Recognition of CheW by a Helical Minibinder

A protein surface built largely from strands poses a mixed chemical problem: a partner must cover nonpolar side chains while accommodating the charges and backbone groups between them. The target here was such a surface on the chemotaxis protein CheW from Betaproteobacteria. All structures and effects on binding below were computed predictions, plausible but never measured.

Target sequence: MIETENAQRETLVFRLGAEEYGVDILKVQEIRGYDASSVTGIVTEPHYIKGVINLRGNIVPVIDLRGKFGLGDAEYGATTVTIILNVSGRTVGIVVDGVSDVVVFKRDQIRPAPELGAAIRAEYVDGLGLLDARMIILLGIERLLMSGDFELPAAMA

Starting binder: HLSPAERRRRREFRRFMVELQVGIFNARQEFAGDPELQAVFDRLEAYLRDPESYRELKRAFGVR

The predicted pose of the binder on its target:
Amino acid sequence: MIETENAQRETLVFRLGAEEYGVDILKVQEIRGYDASSVTGIVTEPHYIKGVINLRGNIVPVIDLRGKFGLGDAEYGATTVTIILNVSGRTVGIVVDGVSDVVVFKRDQIRPAPELGAAIRAEYVDGLGLLDARMIILLGIERLLMSGDFELPAAMA
Amino acid sequence: HLSPAERRRRREFRRFMVELQVGIFNARQEFAGDPELQAVFDRLEAYLRDPESYRELKRAFGVR
């Protein structure tokens, strides 16, 4: 008996620009509405680092994925969300345009991602989740956030 | 180090928390014109942010 991980992929779906993205729900610690007044700005380069927030006594860096992906300036509004992630033992917040839902993909609903253009390197994409009329870009979020292309400031650790 | 049962409980807790928070966020948008419901959502979020309440929820799912 081999207890493989279910062929299913439990995914938090969020919006960034005109596209939907997904992250493994096991990497998600919590979700908050974005409140710019609660972010303590350490606004130095790189520009995609918005600052830090206090999460139950812990200082958590907050990163703007729209800026990192080069999707133009973010417009923060009522739907803007900070997704708090646990990756490689670190806690990091990512700011996105909004959340959609939680979706479960079966193996046959996930297709290999061809090169998706310039915004995201293919090595950071786990695949394309297809559900009805939706195409969801499944992110290898741990690889993305821990890569040399995306360095978290050591001072915030 | 986690057993299969422990991994399942952690997954269940994560899914519960994420679905709840997505639901609260979406409900806030849907009922933006209802201040009594916004107050309910505020109390729910305050509960989830309280460290003791968070630990109790983890315990209820058998996490840690």

The binder met the site mainly through its first helix, which held every mutated position except 49, in the second. Each variant was compared with its parent, the best design up to that point.

1. The F25H variant was predicted to bind far worse than the parent. F25 had rested against target G33, T79, V81 and V99, whereas the variant could not be placed reliably. The more polar imidazole probably suited this largely nonpolar patch poorly.

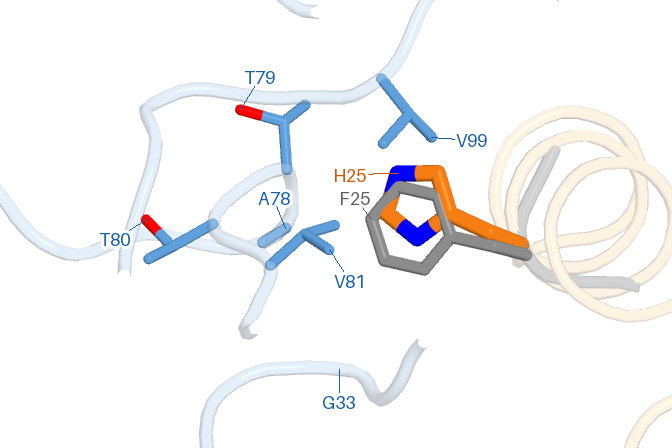
F25H overlaid on the parent's pose, with the old side chain gray, the new one orange, and target residues including T79, V81 and V99 blue. Here and below, any dashes link polar atoms that lie close in one sampled model; the discussion ignores those that don't recur across predictions.

2. When the binder carried R15D, its predicted affinity fell steeply. R15 had formed a salt bridge with target E10 and touched target I25. No dependable pose remained, perhaps because aspartate brought a negative charge toward that glutamate.

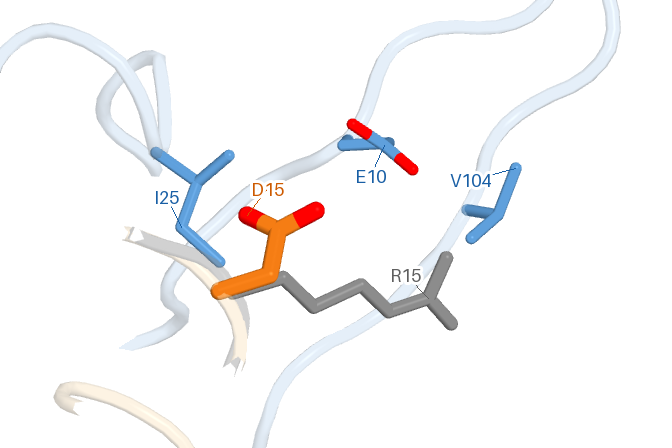
R15D on the parent's pose, near target E10, I25 and V104.

3. In terms of modelled binding, E19D was a large step backward. E19 had lain against target V102, and the variant's placement was uncertain. Since aspartate keeps the charge but lacks one methylene, reach or helix propensity may have mattered.

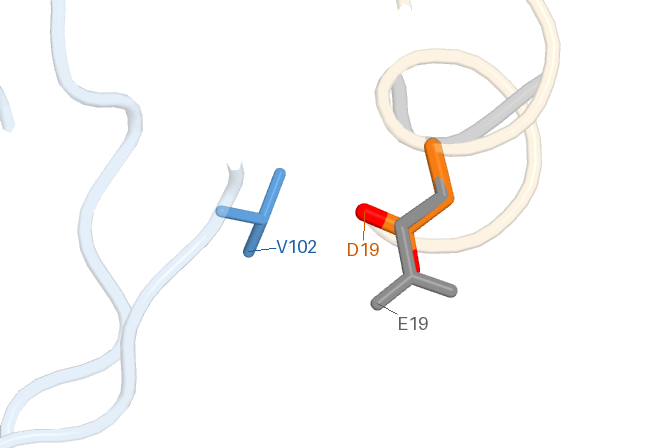
E19D on the parent's pose, beside target V102.

4. The computed interface for V22T was far poorer than the parent's. V22 had only grazed target L12, I31, V99, S100 and D101, yet the variant found no convincing pose. Burying a hydroxyl may have been costly, but such light contacts hardly explain the loss.

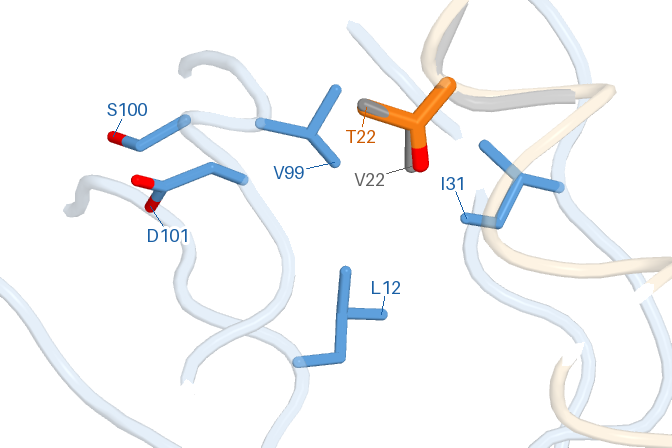
V22T on the parent's pose, among target L12, I31 and V99.

5. The N26H variant was predicted to bind better and became the parent. Histidine preserved asparagine's hydrogen bond to the backbone of target S100 and also packed against that residue, a plausible source of the gain. Binder V18 gained contact with target L12, while binder Q21 and F25 lost their packing against target E30 and G33, respectively.

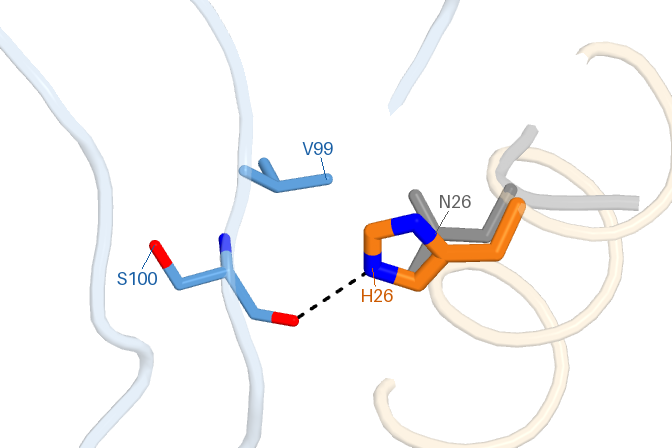
N26H beside target V99 and S100.

6. With R15L, V18T and R49Y, expected affinity dropped sharply, and no reliable pose emerged. R15 had paired with target E10, R49 had paired with target E30, and V18 had nestled among target L12, I25 and V28. Losing either charge or adding polarity to the aliphatic cluster could have been responsible.

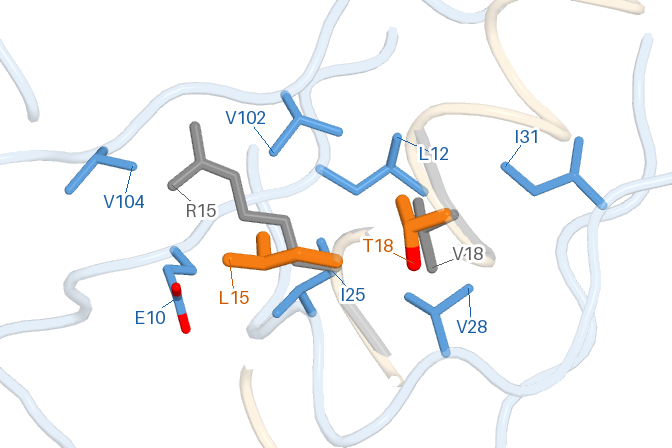
V18T and R15L on the parent's pose, near target E10, L12, I25 and V28.

7. For predicted binding, V18F was a major setback. Valine had fitted against target L12, I25 and V28, but the variant had no well-defined placement. The phenyl ring, although nonpolar, was probably too bulky for that space.

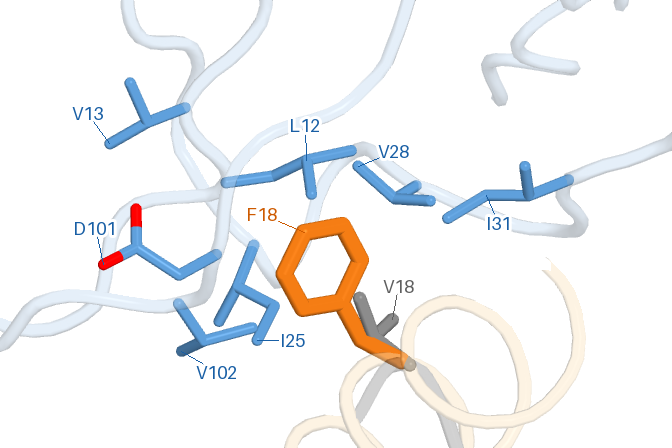
V18F on the parent's pose, among target L12, I25 and V28.

8. The modelled interface for R14E, Q21H and F25Y was much worse, with no trustworthy pose. R14 and Q21 had hydrogen-bonded to the target backbone at V28 and I31, respectively, and F25 had covered target T79, V81 and V99. The effects of charge reversal, altered hydrogen-bond geometry and an added hydroxyl could not be separated.

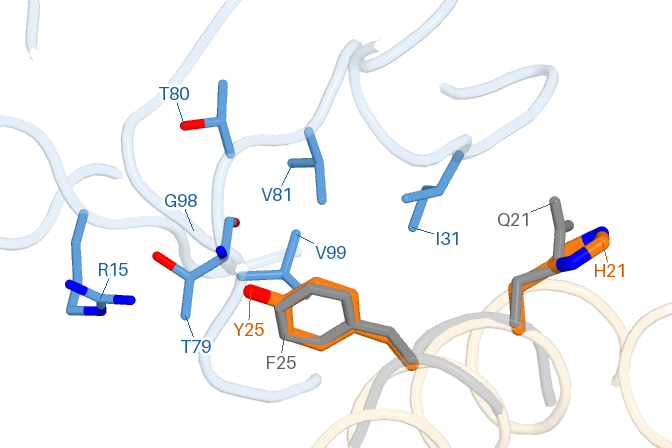
F25Y and Q21H on the parent's pose, near target I31, T79, V81 and V99.

9. The variant combining R11N, R14E and R49K was predicted to bind far more weakly and could not be positioned with confidence. R11 and R14 had leaned on target L26, while R14 and R49 had bonded to the target backbone. Removing three guanidinium groups may have dismantled several interactions at once.

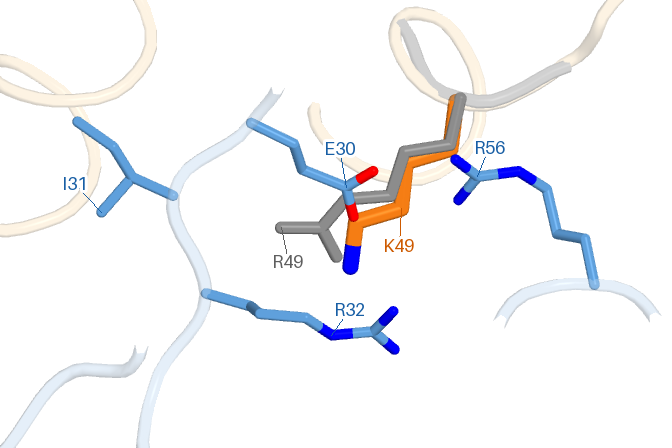
R49K on the parent's pose, near target E30, I31, R32 and R56.

10. When the binder carried F25M, Q29I and R49M, predicted affinity rose, and all three were kept. M25 retained contact with target V81 and V99 and reached target I31 and R32. I29 exchanged a hydrogen bond to the backbone of target A78 for packing against target T79. M49 gave up arginine's polar bonds but lay against target E30 and R56, removing a positive charge near target R32. Better packing and reduced repulsion were both plausible, though no single mutation could be credited.

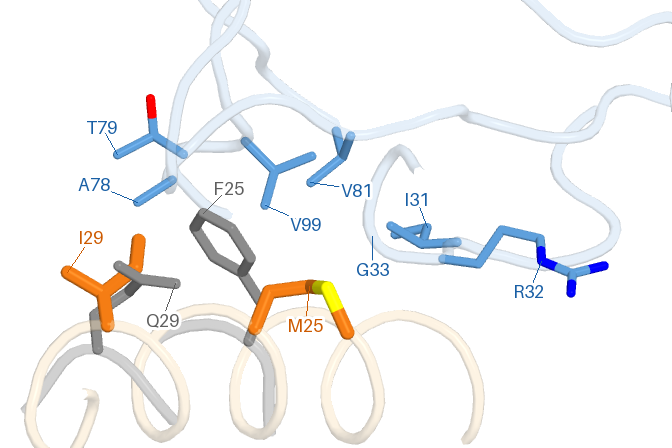
F25M and Q29I with target I31, R32, T79, V81 and V99.

11. In terms of computed binding, R15A was a severe loss. In this parent, R15 formed a salt bridge with target E10 and touched target I25. Alanine could not supply the charge, which may explain why no secure pose was found.

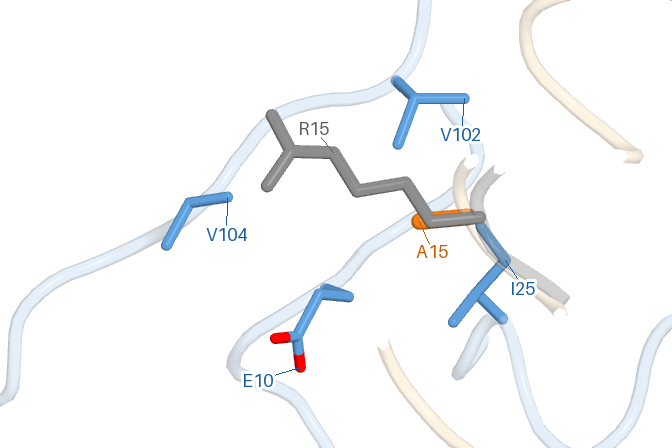
R15A near target E10, I25, V102 and V104.

12. The predicted interface for R8Q was about as good as that of the parent, which was retained. Neither side chain made a persistent target contact, consistent with a position outside the binding surface.

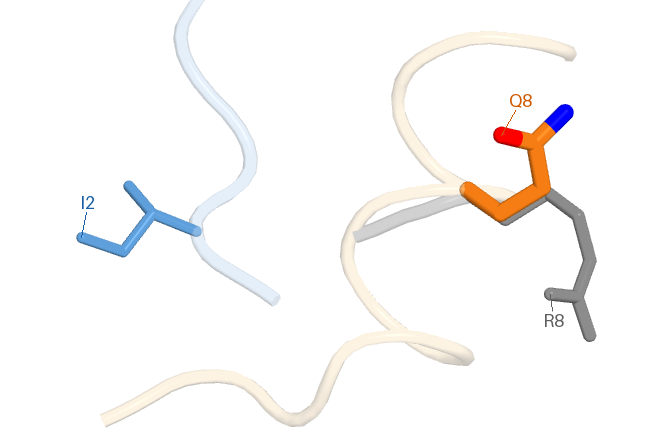
R8Q with target I2.

13. The M25L variant was expected to bind worse. Leucine still met target I31, R32 and V81 but lost target V99, and binder V18 and Q21 lost packing against target L12 and I31, respectively. Its branched chain apparently lacked methionine's reach.

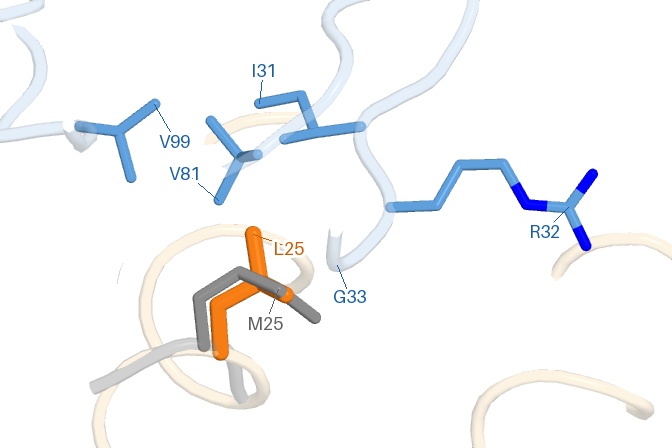
M25L among target I31, R32, V81 and V99.

14. With R10Y, modelled affinity increased, and the variant became the parent. Arginine had only brushed target L26, whereas tyrosine packed against it. Covering this leucine with an aromatic ring presumably outweighed a lost contact between binder R14 and target I25.

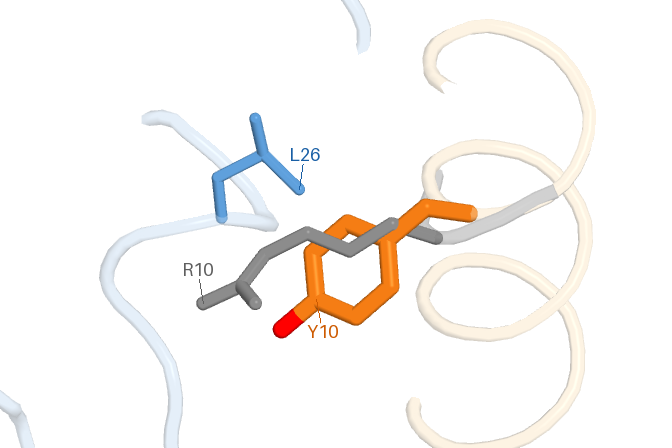
R10Y beside target L26.

15. For predicted binding, R15A in the new parent was neither a gain nor a loss, and it was not kept. R15 had touched only target I25, and alanine touched target E10 instead. Binder R11 now supplied the parent's salt bridge to that glutamate, which probably explains why a previously damaging mutation was tolerated.

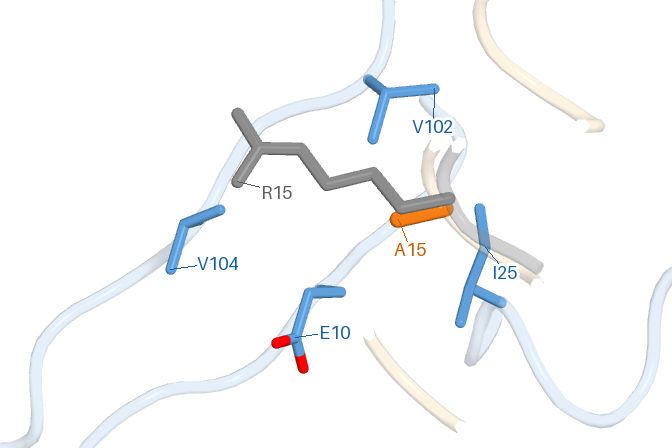
R15A with target E10, I25, V102 and V104.

16. The computed interface for P4V, R11E and R15Q was far inferior to the parent's. Position 4 made no lasting contact before or after, and Q15 still touched target I25. E11 stayed against target L26 but turned the salt bridge with target E10 into a meeting of like charges, the likeliest cause, although it was not tested alone.

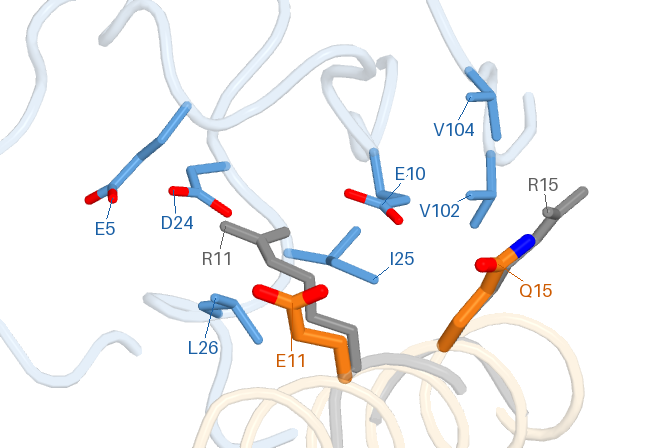
R11E and R15Q near target E10, I25 and L26.

17. The variant bearing Y10W, H26L and M49E was predicted to bind much worse. W10 lost steady contact with target L26, and binder L26 lacked histidine's hydrogen bonds to the backbone of target V99 and S100. E49 merely skimmed target R32 and R56, where methionine had packed against target E30 and R56. Any of these losses may have contributed.

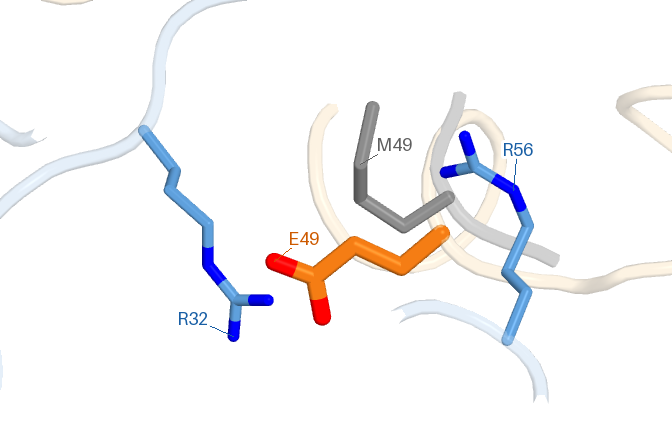
M49E near target R32 and R56, with the parent overlaid on the variant's pose.

18. When the binder carried R14V, expected affinity fell greatly. Arginine had covered target L26 and hydrogen-bonded to the backbone of target V28 and Q29. Valine instead touched target I25 and V28, which binder V18 ceased to contact. New hydrogen bonds from binder Y10 to target V28 and N86 apparently could not compensate.

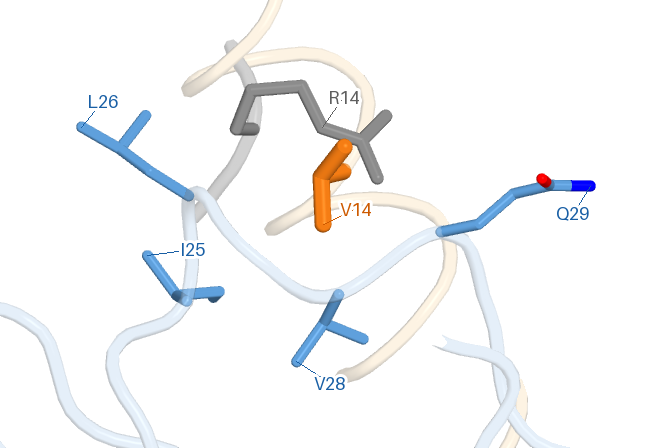
R14V with target I25, L26, V28 and Q29.

19. In terms of modelled binding, Q21G, H26Y and M49K together were a long step backward. Glycine surrendered glutamine's packing and its bond to the backbone of target I31, and may have loosened the helix. Y26 bonded to the target backbone at V99 but no longer at S100. K49 left target E30 and R56 for target R32, a potentially repulsive neighbour. The individual costs remained unresolved.

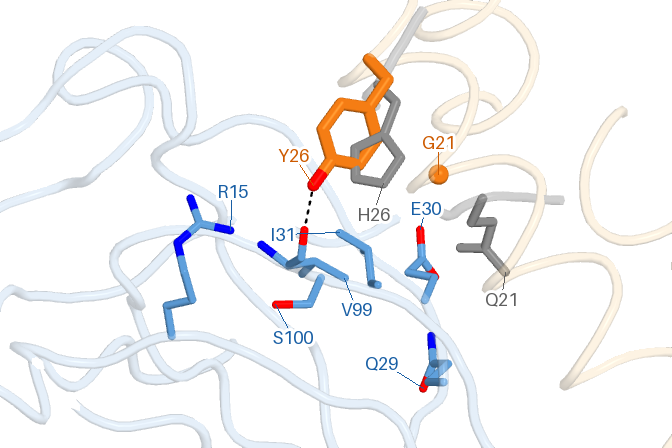
H26Y and Q21G with target E30, I31, V99 and S100.

The best design was variant 14, carrying R10Y, F25M, N26H, Q29I and R49M. Its interface was confidently modelled, and it was predicted to bind far better than the starting binder.

Final sequence: HLSPAERRRYREFRRFMVELQVGIMHARIEFAGDPELQAVFDRLEAYLMDPESYRELKRAFGVR

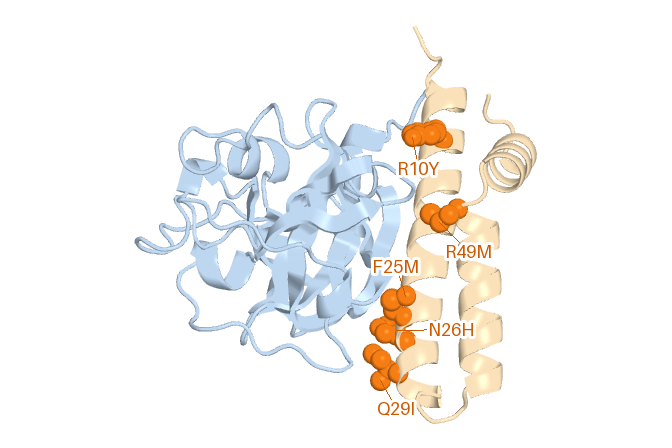
The final complex, with the target pale blue, the binder pale orange and side chains that differ from the start as orange spheres.

The predictions favored a helix with closely fitted nonpolar contacts: tyrosine at binder position 10 against target L26, compact valines at 18 and 22, and a long nonpolar side chain at 25 reaching target V81 and V99. Methionine at 25 was favored together with isoleucine at 29 and methionine at 49. The preferred polar contacts were hydrogen bonds from binder R14, Q21 and H26 to the target backbone, and an arginine at 11 or 15 paired with target E10. At 19, glutamate was preferred over aspartate against target V102. The predictions argued against acidic residues facing target E10, added polarity at 22 or 25, aromatic bulk at 18, leucine at 25, and giving up the backbone hydrogen bonds at 14 for nonpolar contact.